# Editing a nanobody against a sigma-70 region 2 domain

The target was an RNA polymerase sigma-70 region 2 domain-containing protein from Cytophagales.

Target sequence: MKNEELFLKKLIQNDKAAVKEIFQANVPLLLKYGHRFTNDVSLVDECLVAVFIDLWKNRATLAQNKSIKIYLLETLRHKIEEKLSQLQLKRA

Starting nanobody, numbered sequentially along the chain: QVQLVESGGGSVQAGGSLRLSCAASGQTFFVFKMGWFRQAPGKEREGVAALHLISGSTYYADSVKGRFTVSLDNAKNTVYLQMNSLKPEDTALYYCAASLNYRAGSLTPEYFHYWGQGTQVTVSA

Backbone model:
Amino acid sequence: MKNEELFLKKLIQNDKAAVKEIFQANVPLLLKYGHRFTNDVSLVDECLVAVFIDLWKNRATLAQNKSIKIYLLETLRHKIEEKLSQLQLKRA
Amino acid sequence: QVQLVESGGGSVQAGGSLRLSCAASGQTFFVFKMGWFRQAPGKEREGVAALHLISGSTYYADSVKGRFTVSLDNAKNTVYLQMNSLKPEDTALYYCAASLNYRAGSLTPEYFHYWGQGTQVTVSA
């Protein structure tokens, strides 16, 4: 938790390097988790990029009240589920 | 919206060195890879070197391994290609490129979304 507190302080300061560092530290976990939902490498990569964008956009809110790891995992799941639903609708 | 501007090209004798620079501007925060490609007259564009901006991984074509080094100045959003032990076969128009893809193809032009106009490198025997 001390590392998370340090990263949260840097997020409040709009530290772009800190956003990249915390994202990179979680990429192995995010990839493992994302591939539980699909074997489509391109889809997971697209969603992973979207999670990075959301982390940056929501950094101020996240720094106040949330576990970064849980936020990243939940955001990735949501984006993958959206993409899978869109693909299923196109086939129907 | 990413703009890429190459510089540092020129003419050099075989065995010499040049350093190319690629300054990126615009929405560069979301760029995950930057790389260098080259195209000689009458040939297809080929990947030379690339760098992943998050992981720091580097990728090189076999023809340039040990001679070329790609690096990043994060503060300036600038990627460099240090070219040593240059050969006449390295003569080409060198392009900087940027990719929004996280894992896909690091030396494959189809995976790069933004391109510079190119800088000429000429190596004489």
């Amino acid at each position: 938790m001390k590392n998370e507190e340090l990263f949260l302080k840097k997020l409040i300061q709009n530290d772009k390097a800190a956003v990249k560092e915390i994202f990179q530290a979680n990429v192995p976990l995010l990839l493992k988790y994302g591939h539980r939902f699909t074997n489509d490498v391109s889809l997971v990569d697209e969603c992973l990029v979207a999670v990075f964008i959301d982390l940056w956009k929501n950094r101020a809110t996240l720094a106040q009240n949330k576990s970064i790891k849980i936020y990243l995992l939940e955001t990735l799941r949501h984006k993958i589920e959206e993409k899978l639903s869109q693909l299923q609708l196109k086939r129907a | 919206q990413v703009q890429l501007v190459e510089s540092g090209g020129g003419s050099v004798q075989a065995g010499g060195s040049l350093r190319l620079s690629c300054a990126a501007s615009g929405q560069t925060f979301f760029v995950f890879k930057m790389g260098w490609f080259r195209q000689a007259p009458g040939k297809e564009r080929e990947g030379v070197a690339a760098l992943h901006l998050i992981s720091g991984s580097t990728y090189y074509a076999d023809s340039v391994k040990g001679r070329f080094t790609v690096s990043l100045d994060n503060a300036k959003n600038t990627v460099y290609l240090q070219m040593n032990s240059l050969k006449p076969e390295d003569t080409a128009l060198y392009y900087c490129a940027a990719s929004l893809n996280y894992r896909a193809g690091s030396l494959t032009p189809e995976y790069f979304h933004y391109w510079g106009q190119g800088t000429q490198v000429t190596v004489s025997a």

All structures and binding outcomes described here were predicted rather than measured.

## Hydrophobic residues across the binding loops

The first design changed the nanobody's F to Y at position 29, in CDR1, and Y to F at position 102, in CDR3. Neither residue had assignable contacts, because the starting baseline could not be placed reliably on the target. The design was inferior by the score. It too lacked a dependable pose, leaving the result unexplained.

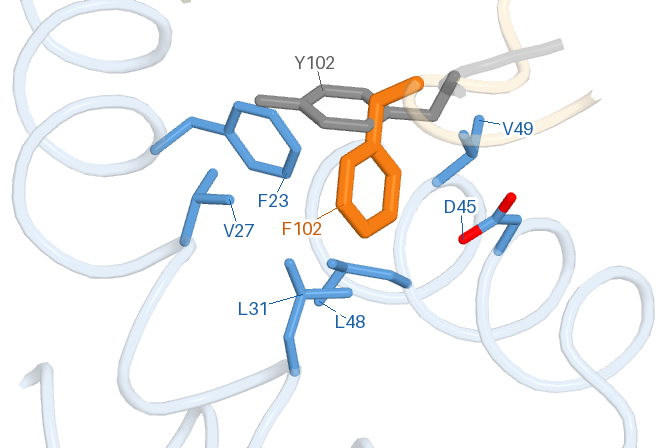
Y to F at position 102 is shown near target F23, V27 and L48, with the old side chain gray, the new one orange and target residues blue. Here and below, any dashes link polar atoms that lie close in one sampled model; some don't hold up in repeat predictions, and the text doesn't count them.

The next design changed F to M at position 32, in CDR1, and I to Q at position 54, in CDR2, again without known contacts. It scored as inferior to the baseline. Its placement stayed uncertain, so neither the lost ring nor the added polarity could be blamed.

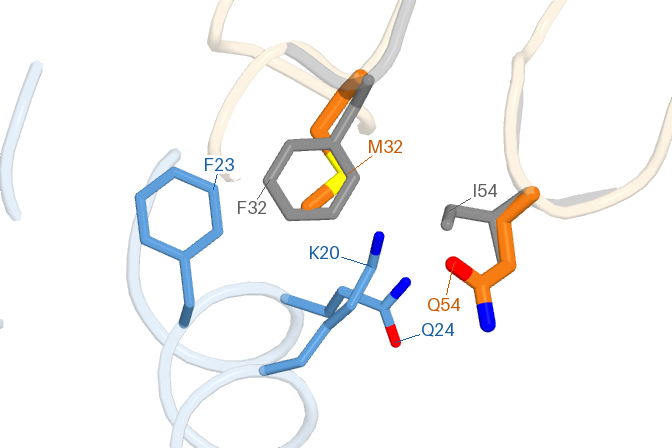
F to M at position 32 and I to Q at position 54 are overlaid near target K20, F23 and Q24.

Also on the unplaced starting nanobody came F to G at position 29, F to S at position 32 and Y to I at position 102. The result was inferior by the score. Removing these aromatic rings yielded no trustworthy pose to interpret.

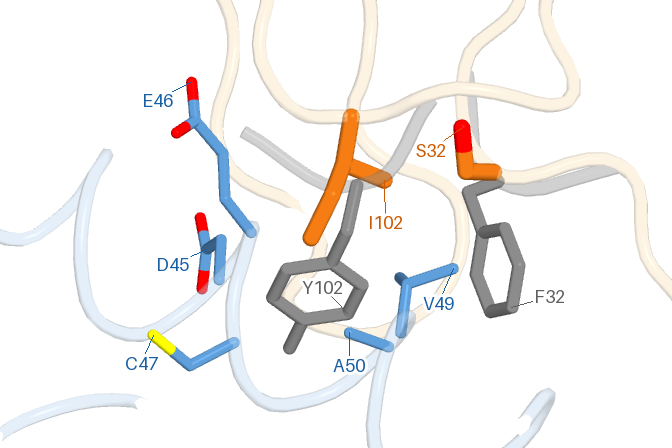
Y to I at position 102 and F to S at position 32 are overlaid near target D45, E46 and V49.

F to L at position 29 was then paired with I to F at position 54, both still without defined partners. This design was superior by the score and became the baseline. A pose emerged, with binder L29 against target K16, F52 and W56, and binder F54 against target K20, F23 and F52. The new ring plausibly helped cover this aromatic patch, although neither edit was tested alone.

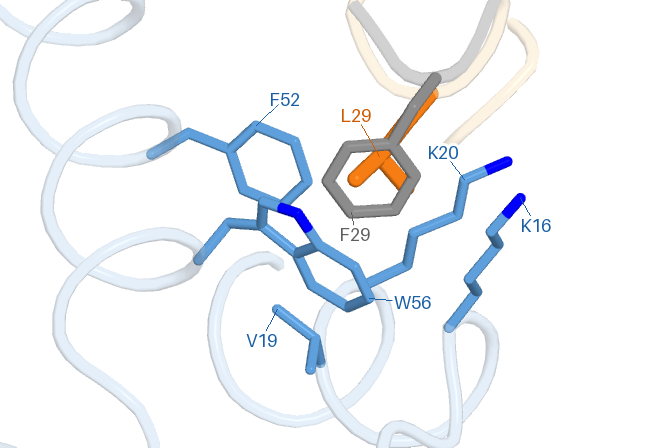
F to L at position 29 is shown beside target K16, F52 and W56.

## The hydrophobic patch and its rim

The following design changed F to M at position 32, F to S at position 54 and Y to F at position 102. Binder F32 had rested on target V49 and F52, and binder F54 on target K20, F23 and F52. Binder Y102 had met target F23, V27 and L48 and hydrogen-bonded to Q24. The modelled interface deteriorated sharply. No reliable pose survived, probably because too much hydrophobic packing had been removed.

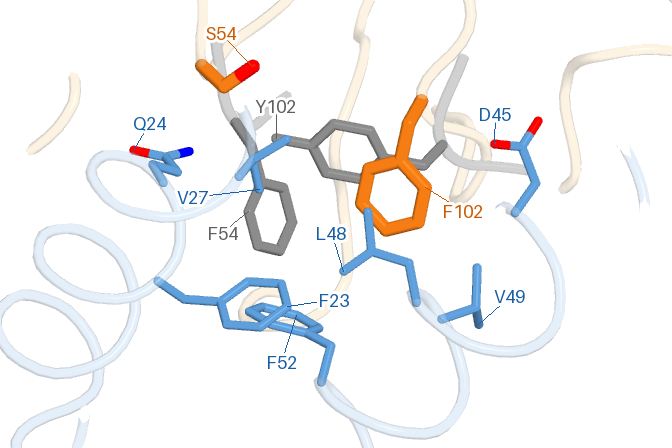
Y to F at position 102 and F to S at position 54 appear with target F23, Q24 and F52.

A related design made only F to M at position 32 and Y to F at position 102, altering the contacts around target V49 and Q24. It was inferior by the score, with an uncertain pose. The setback was smaller than with serine at position 54, suggesting that the ring of binder F54 mattered.

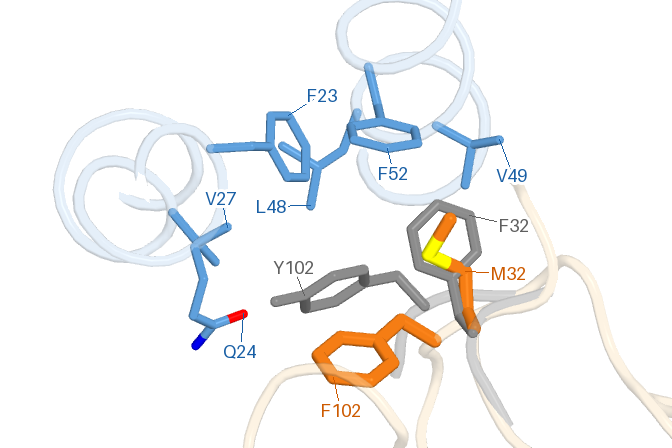
Y to F at position 102 and F to M at position 32 are overlaid near target F23, Q24 and V49.

Next came F to H at position 30, S to D at position 55 and L to R at position 100. Binder F30 had lain against target F52 and I53, while binder S55 and L100 only grazed target Q24 and V49, respectively. The design was far inferior by the score and could not be placed with confidence. Polar or charged groups may have been costly beside a hydrophobic surface, where they would have to shed water.

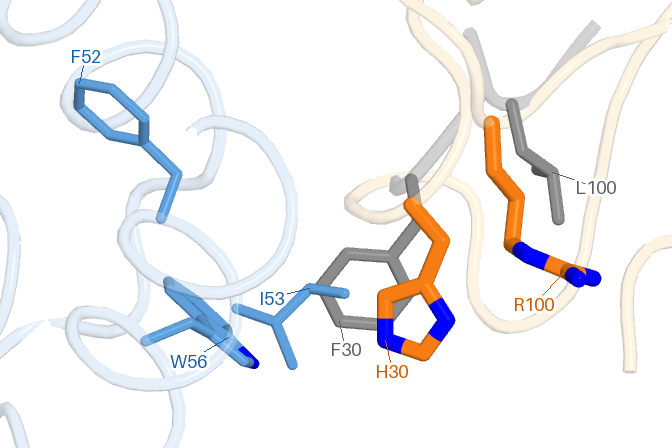
F to H at position 30 and L to R at position 100 are shown with target F52, I53 and W56.

The same light contacts with target Q24 and V49 were edited by S to Y at position 55 and L to Y at position 100. The modelled interface deteriorated greatly. Bulky rings may have crowded the rim, but there was no credible pose to confirm this.

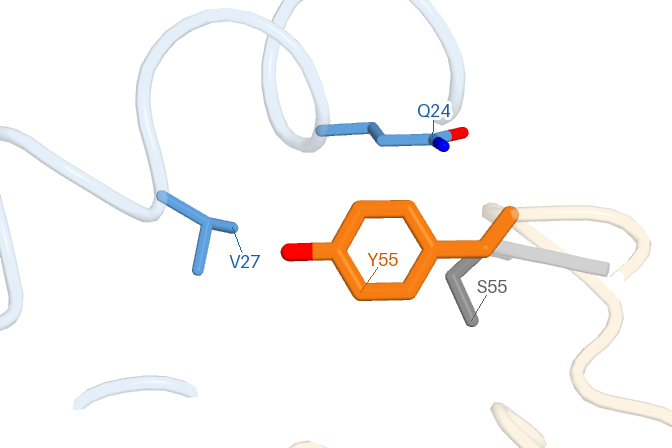
S to Y at position 55 is shown near target Q24 and V27.

Another design combined L to F at position 29 with S to T at position 55. The leucine had contacted target K16, F52 and W56, and the serine had brushed target Q24. The score was essentially unchanged, and the baseline was kept. Binder F29 additionally reached target V19 and K20, while T55 remained marginal, so wider contact brought no evident gain in this pairing.

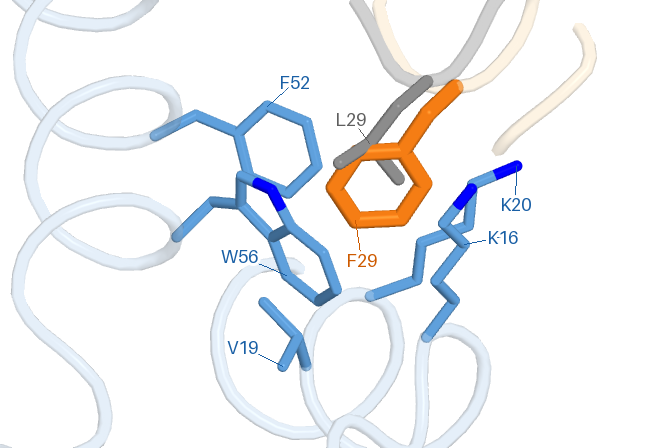
L to F at position 29 appears among target K16, V19, K20, F52 and W56.

## The polar edge at target D45 and the neighboring rings

Within CDR3, L to Q at position 100 accompanied R to Q at position 103. Binder L100 had skimmed target V49. Binder R103 had leaned on target L31 and D45, with a hydrogen bond to H35 and a salt bridge to D45. The modelled interface improved, and both edits entered the baseline.

Binder Q103 kept those partners, added target V41, and replaced the salt bridge with hydrogen bonds to D45, including one involving backbone. Binder Q100 remained peripheral. Elsewhere, binder F32 gained target F23, binder F54 gained target Q24, and binder Y102 gained target L31 but lost its bond to Q24. The shorter, neutral amide may have fitted this edge better than arginine, though replacing a little-used leucine could also have helped.

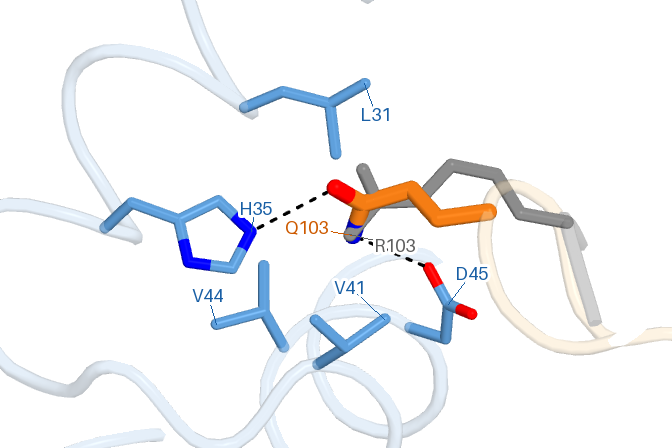
R to Q at position 103 is shown with target L31, H35, V41 and D45.

The next edits were F to Y at position 32 and F to L at position 54. In this baseline, the first ring touched target F23 and V49, and the second target K20 and Q24. The design was inferior by the score. Binder Y32 retained only target V49, while binder L54 met target F23, Q24, V49 and F52. Binder F30 and Y102 lost target I53 and L48, respectively, suggesting that the added hydroxyl or the smaller leucine disturbed packing more widely.

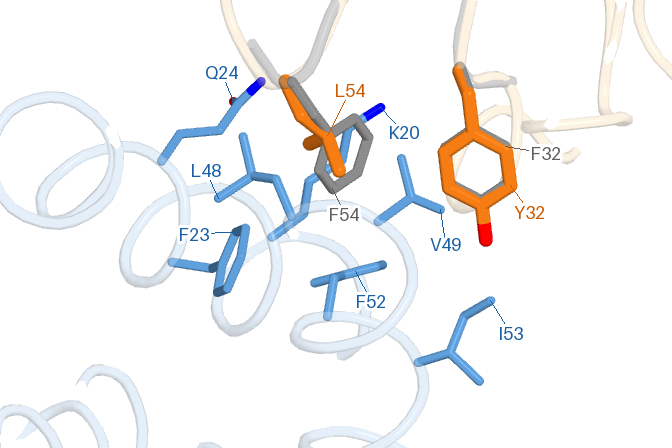
F to L at position 54 and F to Y at position 32 are overlaid near target F23, Q24, V49 and F52.

F to E at position 30, F to I at position 32 and Q to F at position 103 followed. The old rings had together covered target F23, V49, F52 and I53, and the glutamine had bonded to target H35 and D45. The modelled interface deteriorated severely, leaving no reliable pose. A charge facing hydrophobic residues and a ring unable to replace the amide's hydrogen bonds were both plausible causes.

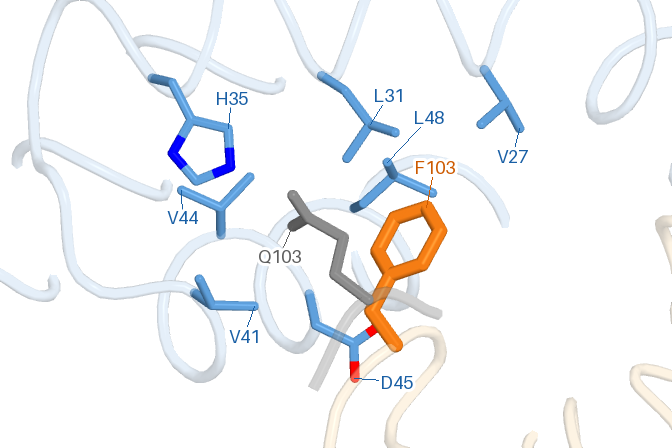
Q to F at position 103 appears beside target L31, H35, V41 and D45.

## CDR1 and CDR3 along the target helices

A further design changed L to F at position 29, Y to W at position 102 and T to N at position 108. Binder L29 by then only grazed target V19 and K20, and binder T108 had no consistent partner. Binder Y102 lay against target F23, V27, L31 and L48, with a backbone hydrogen bond to D45. The design was far superior by the score, and all three edits were carried forward.

Binder F29 spanned target K16, V19, F52 and W56, binder W102 settled on target F23, V27 and L48, and binder N108 made no lasting contact. Since phenylalanine at position 29 had earlier been part of a neutral design, tryptophan's broad ring was an attractive explanation. The baseline had changed since then, however, and no edit was isolated.

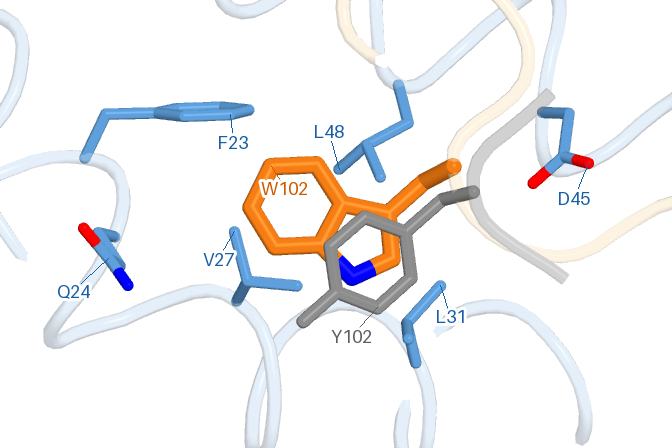
Y to W at position 102 is shown with target F23, V27 and L48.

Then came F to I at position 29, Q to Y at position 100 and W to P at position 102. The old residues had contacted the target around W56, V49 and F23, respectively. The result was far inferior by the score, and the pose changed. Binder I29 lost target V19, binder Y100 had no stable partner, and binder P102 merely brushed target E46 and V49. Proline probably both removed packing surface and constrained the loop.

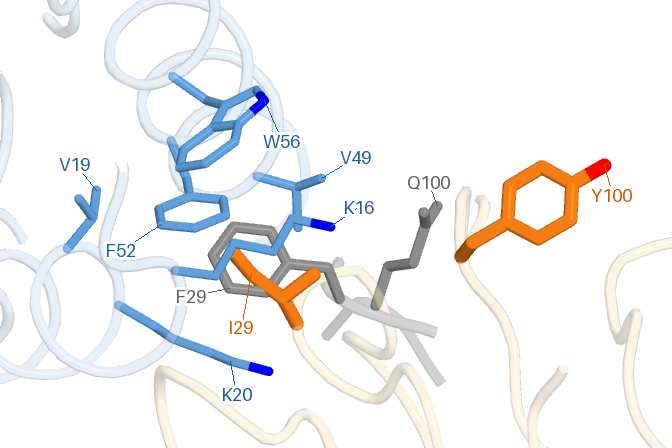
F to I at position 29 and Q to Y at position 100 appear with target K16, V49, F52 and W56.

Another design made F to A at position 29, S to T at position 55 and N to L at position 101. The ring had covered target K16, V19, F52 and W56, the serine had grazed Q24, and the asparagine had rested on D45. The modelled interface deteriorated markedly. Binder L101 still met target D45, but binder A29 and T55 held no contacts, and binder F54 and Q100 lost target F52 and V49, respectively. Alanine was probably too small for its patch, though leucine beside an acid may have contributed.

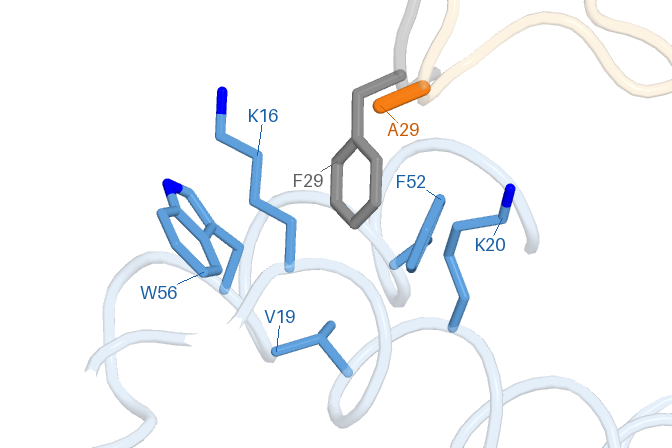
F to A at position 29 is shown near target K16, V19, F52 and W56.

F to E at position 32 was combined with W to Y at position 102. The phenylalanine had touched target F23, V49 and F52, and the tryptophan target F23, V27 and L48. This design was inferior by the score. In an altered pose, binder E32 kept only target V49, and binder Y102 moved to target E46, V49 and I53. Tyrosine had occupied the original site in earlier baselines, making the new charge the likelier cause of the shift.

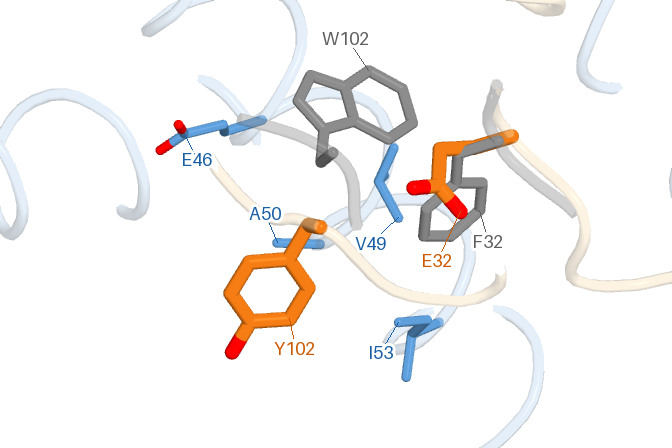
W to Y at position 102 and F to E at position 32 are overlaid near target E46, V49 and I53.

## The whole interface

The best design was the one that introduced W102. It was far superior to the start by the score, with a confidently predicted interface. It carried I to F at position 54, L to Q at position 100, Y to W at position 102, R to Q at position 103 and T to N at position 108, while position 29 had returned to phenylalanine.

Final sequence: QVQLVESGGGSVQAGGSLRLSCAASGQTFFVFKMGWFRQAPGKEREGVAALHLFSGSTYYADSVKGRFTVSLDNAKNTVYLQMNSLKPEDTALYYCAASQNWQAGSLNPEYFHYWGQGTQVTVSA

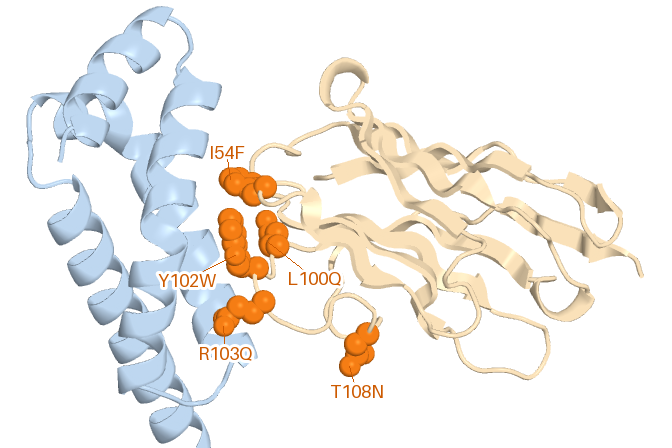
The final complex is shown with the target pale blue, the binder pale orange and side chains that differ from the start as orange spheres.

The predictions favored aromatic coverage of the target's hydrophobic helical face. Binder F29, F30, F32 and F54 surrounded target F52, while binder W102 covered target F23, V27 and L48. Leucine at position 29 and tyrosine at position 102 were workable in earlier baselines. At the polar edge, the favored design used binder Q103 to hydrogen-bond with target H35 and D45, supported by binder N101 and a backbone hydrogen bond between binder A104 and target D45. Modest polar side chains suited binder positions 55 and 100.

The predictions disfavored designs that shrank or charged the central rings, put bulky or charged residues at positions 55 and 100, introduced proline at position 102, or removed side-chain hydrogen bonding at position 103. Because the edits always came in groups, the overall pattern was better supported than any single substitution.